Scientist: The target is a PUA domain-containing protein from Nanoarchaeota.

Target sequence: MKSLDKKSRKNLIEILKNNYKIECEKLKNENIFLDEENNIYIYNNIPIAFIKDNKIYPTIFLINECETNMNYIKVNIGAKEKILNGADVFRPGIIEFSDFKKDEIILIISEDDKLLAIGRALYDSNDAIKMEKGKIIENIHYYGDKITKYYLNKIKN

Starting minibinder: DEELKEIVKAFLAELQEKKKKAEENKKGSGKVRLSSAEAFFEFMVPALKDFLKENGIDLDIDELLQ

Co-folded model of the target and the binder:
Amino acid sequence: MKSLDKKSRKNLIEILKNNYKIECEKLKNENIFLDEENNIYIYNNIPIAFIKDNKIYPTIFLINECETNMNYIKVNIGAKEKILNGADVFRPGIIEFSDFKKDEIILIISEDDKLLAIGRALYDSNDAIKMEKGKIIENIHYYGDKITKYYLNKIKN
Amino acid sequence: DEELKEIVKAFLAELQEKKKKAEENKKGSGKVRLSSAEAFFEFMVPALKDFLKENGIDLDIDELLQ
Repeated sequence: MKSLDKKSRKNLIEILKNNYKIECEKLKNENIFLDEENNIYIYNNIPIAFIKDNKIYPTIFLINECETNMNYIKVNIGAKEKILNGADVFRPGIIEFSDFKKDEIILIISEDDKLLAIGRALYDSNDAIKMEKGKIIENIHYYGDKITKYYLNKIKN
Repeated sequence: DEELKEIVKAFLAELQEKKKKAEENKKGSGKVRLSSAEAFFEFMVPALKDFLKENGIDLDIDELLQ
């Protein structure tokens, strides 16, 4: 596990701001580590970001640390358990859309206003809202996944 | 393992503190903070239970949360 230098830390903060609209300026003077084996960025034992397919993504845990303007969908209560088991989000489960574009990373929020996951939009929101069925959001990271288990294992250490 | 019990207790205390802080923000702020902080507590406890079960660790999380 390797501590980020100032340049790398600044780059991470800029990516979070510019690509995901997550304001993490408070972290610019903080120790951030990269676990190069697992491709996970860590602040204060919290996994805050990860690398997948050569892209940096925020975690659901970062949302407790930094303010966000990420777009979202809201899902009905029946979809909640499936999403927390890694299921992608299908049109019938979605009860609300914010305004997002295809390939945008968005928040997946339950009907009772709880953050469940992040995912990638497979369609523009304006197109997705017109659909009656089909996969709309690819589930990328959710509570209970491997990153969650990494977090729990980090606490054990 | 008593050391592991203490680590789990410390983590559960952290989860409860985050939930308490989120409840305070609900009274003074918008819904986005609630969606993040209450989700943290609500879903991290079951994730911890599953993690312990998968690792063969016999701890009663509900008893520790009392």

Colleague: Every structure and binding verdict here comes from computation, not experiment.

Scientist: Is the binder's F43V mutant predicted to bind better?

Colleague: No, predicted worse. Phe43, in the binder's second helix, lies against target Lys80, Leu84, Lys114, Leu116 and Tyr143. Valine is probably too short to span them, and its placement is uncertain.

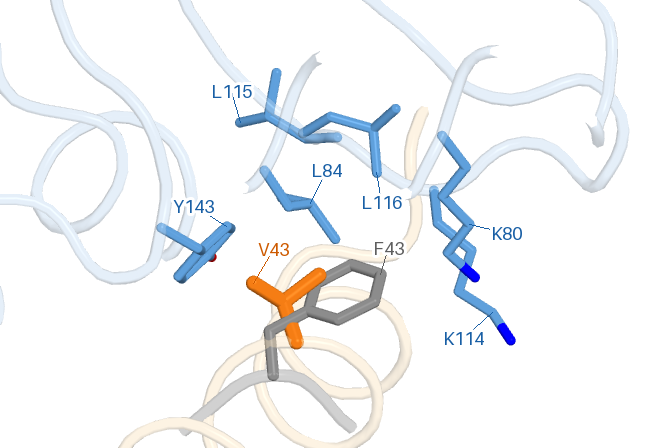
F43V near target Lys80, Leu84 and Tyr143, with the old side chain gray, the new orange and target residues blue. Only one of the repeated predictions is pictured each time, with dashes for its possible hydrogen bonds; the text goes by what most predictions agree on, which may be fewer bonds.

Scientist: Is E42L worth pursuing?

Colleague: No, it is expected to bind worse. Binder Glu42 forms salt bridges with target Lys80 and Lys114, which leucine cannot do. The mutant has no reliable pose.

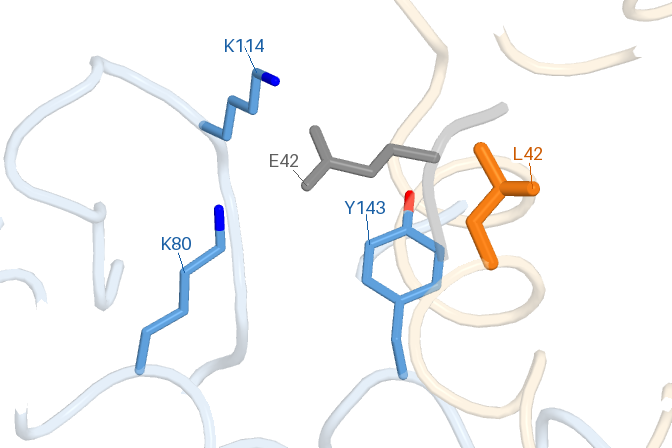
E42L overlaid on the earlier pose, near target Lys80 and Lys114.

Scientist: Gain, loss or no change from S36A+F40Q?

Colleague: A predicted gain, making this the working design. Binder Ala36 gives up serine's hydrogen bond to target Asn64, keeps Ile63 and adds Leu115. Gln40 loses the ring's packing on target Phe61 and Tyr151 but hydrogen-bonds to Asn64, seemingly taking over that polar role. Neither replacement can be credited alone.

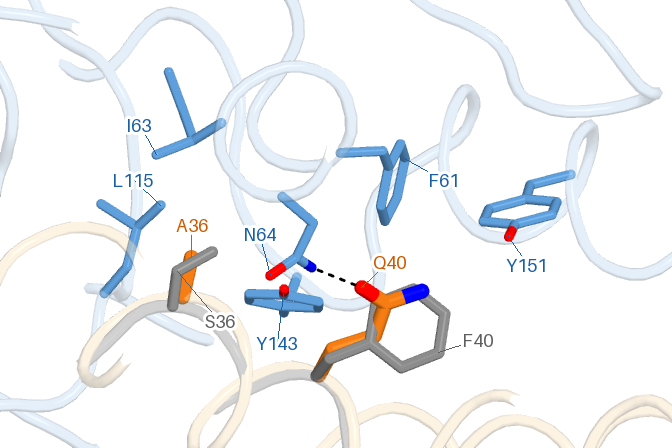
S36A+F40Q near target Ile63, Asn64, Leu115 and Tyr143.

Scientist: Does A39V improve predicted binding?

Colleague: No, it comes out far worse, with no dependable pose. Binder Ala39 nestles against target Lys114, Leu115 and Tyr143, where a branched side chain probably lacks room.

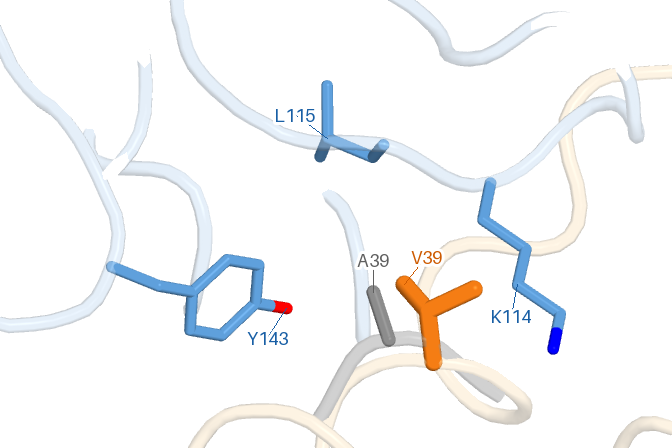
A39V near target Lys114, Leu115 and Tyr143.

Scientist: Is E38V worth keeping?

Colleague: Yes, it is predicted to bind better and is carried forward. Both side chains rest on target Lys114, whose hydrocarbon stem may suit valine. Nearby, binder Arg33 gains packing on target Asn64 and Glu65 while some backbone hydrogen bonds disappear, so the cause is unclear.

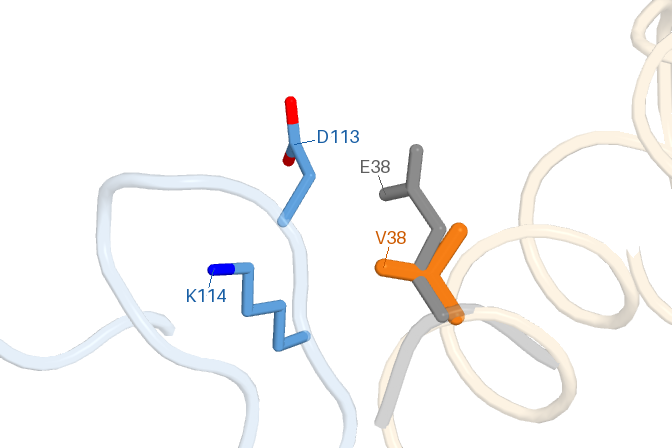
E38V near target Asp113 and Lys114.

Scientist: Gain or loss from F43E+M44Q?

Colleague: A large predicted loss, with no trustworthy pose. Besides Phe43's contacts, binder Met44 covers target Tyr143, Thr148, Tyr151 and Leu152. Polar groups probably suit this largely hydrophobic surface poorly, though their separate effects are unknown.

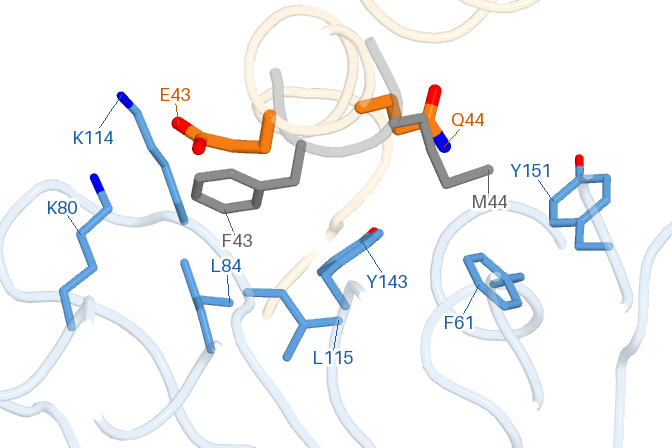
F43E+M44Q overlaid on the earlier pose, near target Leu84, Tyr143 and Tyr151.

Scientist: Is A47L+F51W predicted to be the better binder?

Colleague: Yes, and it becomes the working design. Binder Ala47 only grazes target Thr148 and Leu152, whereas leucine reaches Gly144. Trp51 keeps phenylalanine's contacts with target Leu152, Asn153 and Lys156 and adds a hydrogen bond to Asn153. Either replacement, or both, could be responsible.

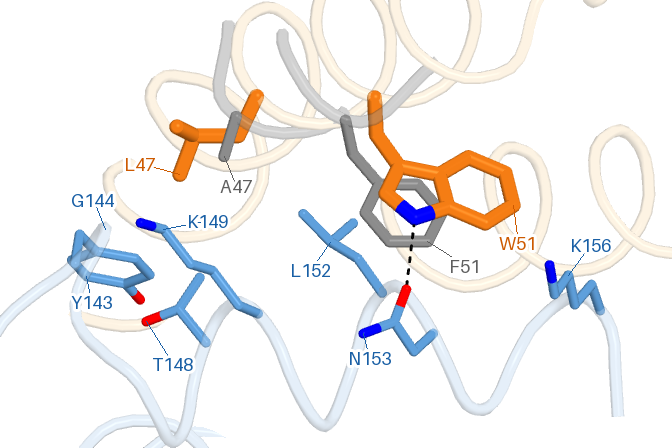
A47L+F51W near target Gly144, Leu152, Asn153 and Lys156.

Scientist: Is R33L+L48F worth pursuing?

Colleague: No, predicted binding is far worse. Binder Arg33 makes a salt bridge with target Glu67 and hydrogen bonds to the backbone of Asn64 and Glu65; leucine merely touches Asn64. Phe48 keeps target Leu152 and adds Ile155. The lost polar network is a plausible cause, but the larger ring may contribute.

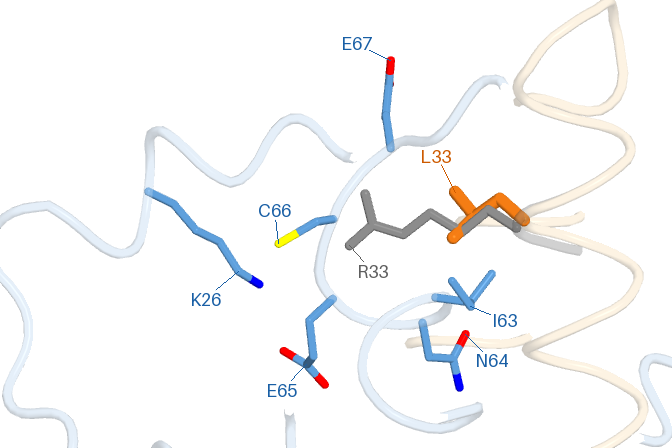
R33L near target Asn64, Glu65 and Glu67.

Scientist: Gain, loss or no change from I7R?

Colleague: A modelled gain, which joins the working design. Ile7, in the binder's first helix, touches target Ile155. Arginine preserves that contact and reaches the chain's end, hydrogen-bonding to the backbone of Lys156 and Asn157. Its long stem and polar tip appear to serve both purposes.

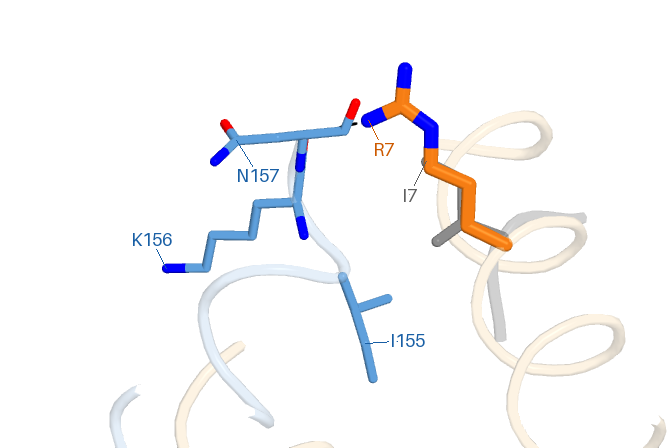
I7R near target Ile155, Lys156 and Asn157.

Scientist: Is F43N predicted to bind better?

Colleague: No, predicted worse. Binder Asn43 retains target Tyr143 but loses Lys80, Leu84, Lys114 and Leu116. Together with valine, this suggests the site needs a large hydrophobic side chain.

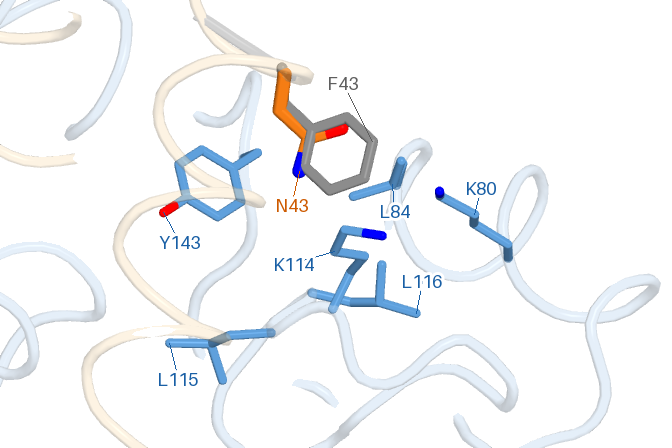
F43N near target Lys80, Leu84, Leu116 and Tyr143.

Scientist: Is L34V worth pursuing?

Colleague: Not for binding, which is predicted to stay about the same. Neither side chain, early in the binder's second helix, steadily contacts the target, and contacts elsewhere shift both ways.

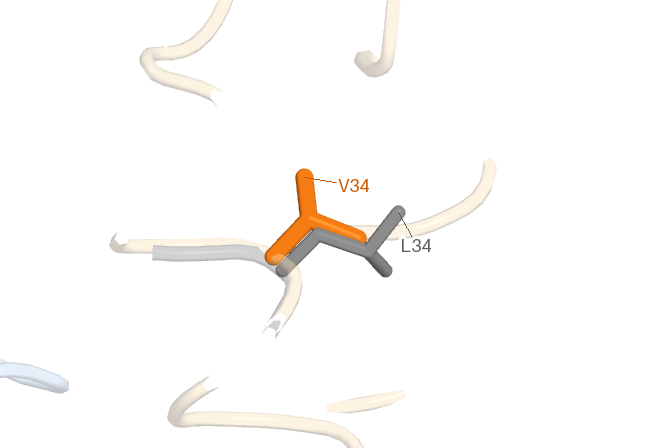
L34V, with no target residue close enough to draw.

Scientist: Gain or loss from L4I+F43N?

Colleague: A predicted loss. Binder Leu4 rests on target Ile155 and Lys156, which isoleucine only brushes, and Asn43 again keeps just Tyr143. Since F43N is unfavorable alone, L4I need not be to blame.

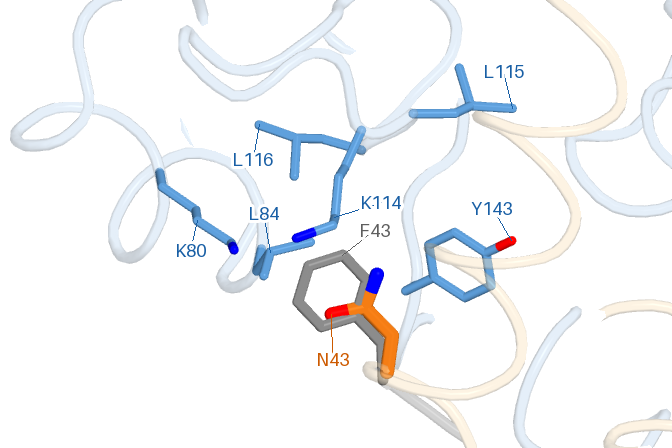
F43N near target Leu84, Lys114 and Tyr143.

Scientist: Does R7S+L47A make a better predicted binder?

Colleague: No, a far worse one. Binder Ser7 touches target Ile155 and hydrogen-bonds to its backbone, but loses arginine's bonds to Lys156 and Asn157. Ala47 loses target Gly144. Both shorter side chains sacrifice reach, and their effects cannot be separated.

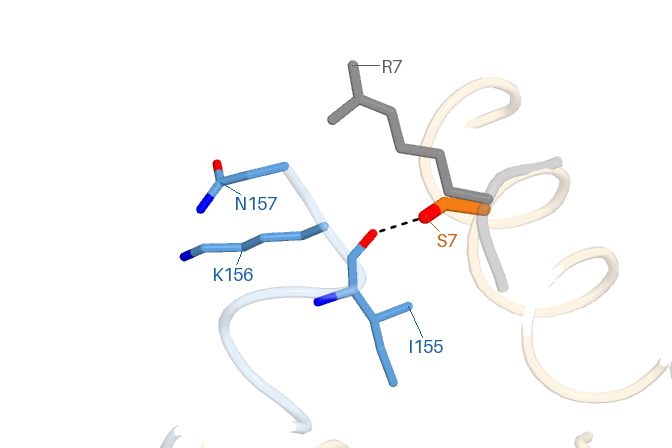
R7S near target Ile155, Lys156 and Asn157.

Scientist: Is K5R worth keeping?

Colleague: No, it is expected to bind worse. Neither side chain at this first-helix position steadily touches the target. Binder Leu4 and Phe11 lose target Lys156 and Leu152 respectively, but the contacts don't show why.

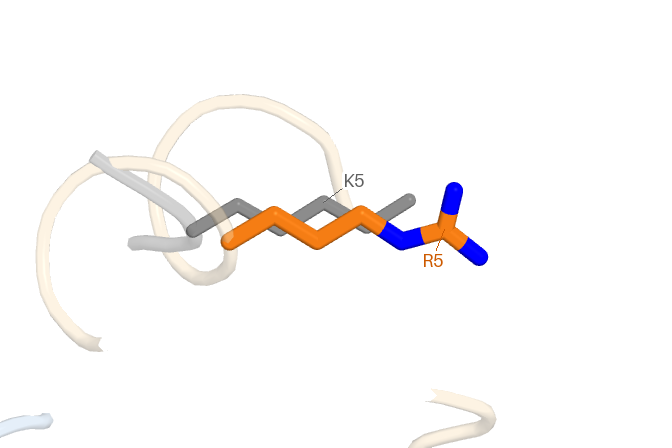
K5R, with no target residue close enough to draw.

Scientist: Gain, loss or no change from K27A?

Colleague: Essentially no predicted change. Position 27 lies in the binder's loop, where neither lysine nor alanine makes a lasting target contact.

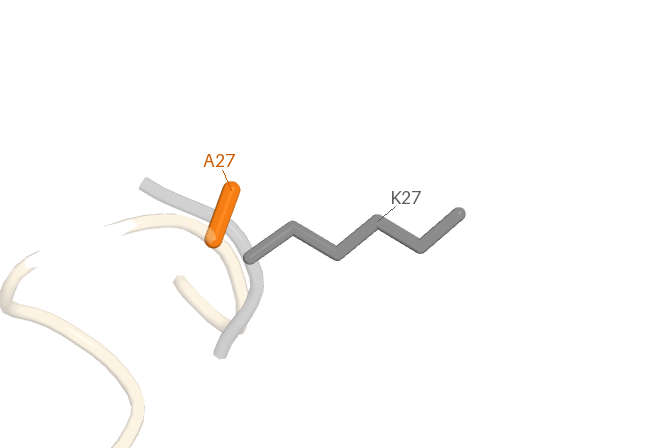
K27A, with no target residue close enough to draw.

Scientist: Is L34V+S35D predicted to bind better?

Colleague: No, predicted comparable, so the working design stays. Binder Val34 now touches target Ile109. Asp35 keeps serine's contact with target Lys114 and bonds backbone-to-backbone with Asp113, but loses the backbone bond to Leu115. These changes may offset each other.

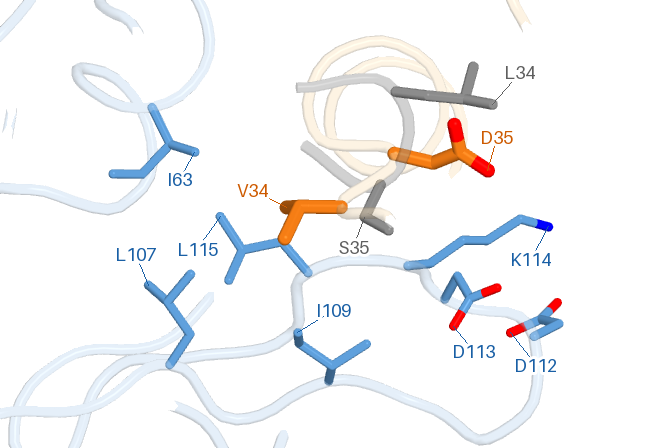
L34V+S35D near target Ile109, Asp113, Lys114 and Leu115.

Scientist: Which design is best overall?

Colleague: The one carrying I7R+S36A+E38V+F40Q+A47L+F51W. It is predicted to bind far better than the start, with a confidently modelled interface.

Final sequence: DEELKERVKAFLAELQEKKKKAEENKKGSGKVRLSAAVAQFEFMVPLLKDWLKENGIDLDIDELLQ

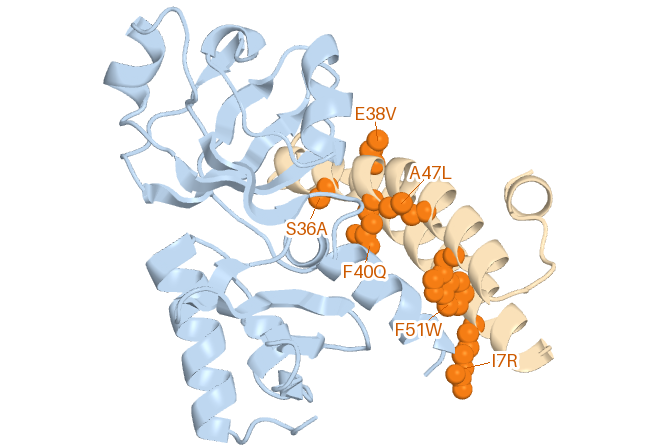
The final complex, with the target pale blue, the binder pale orange and the changed side chains as orange spheres.

Scientist: What does this target want from a binder?

Colleague: The predictions favor a hydrophobic center on the binder's second helix: a large ring at 43 against target Leu84, Leu116 and Tyr143, a small alanine at 39, and valine at 38 beside target Lys114. Binder Met44, Leu48 and Phe11 cover the surface around target Leu152. Ala36 with Gln40, and Leu47 with Trp51, are favored as pairs.

Around that center, the favored design places Glu42 by target Lys114, Arg33 by target Glu67, and Arg7 against the backbone at the target's C-terminus. The predictions argue against small or polar residues at 43, extra bulk at 39, leucine in place of the acid at 42, and shortening 7 and 47 together. Positions 27 and 34 look tolerant, but K5R shows that a replacement without direct contact can still weaken predicted binding.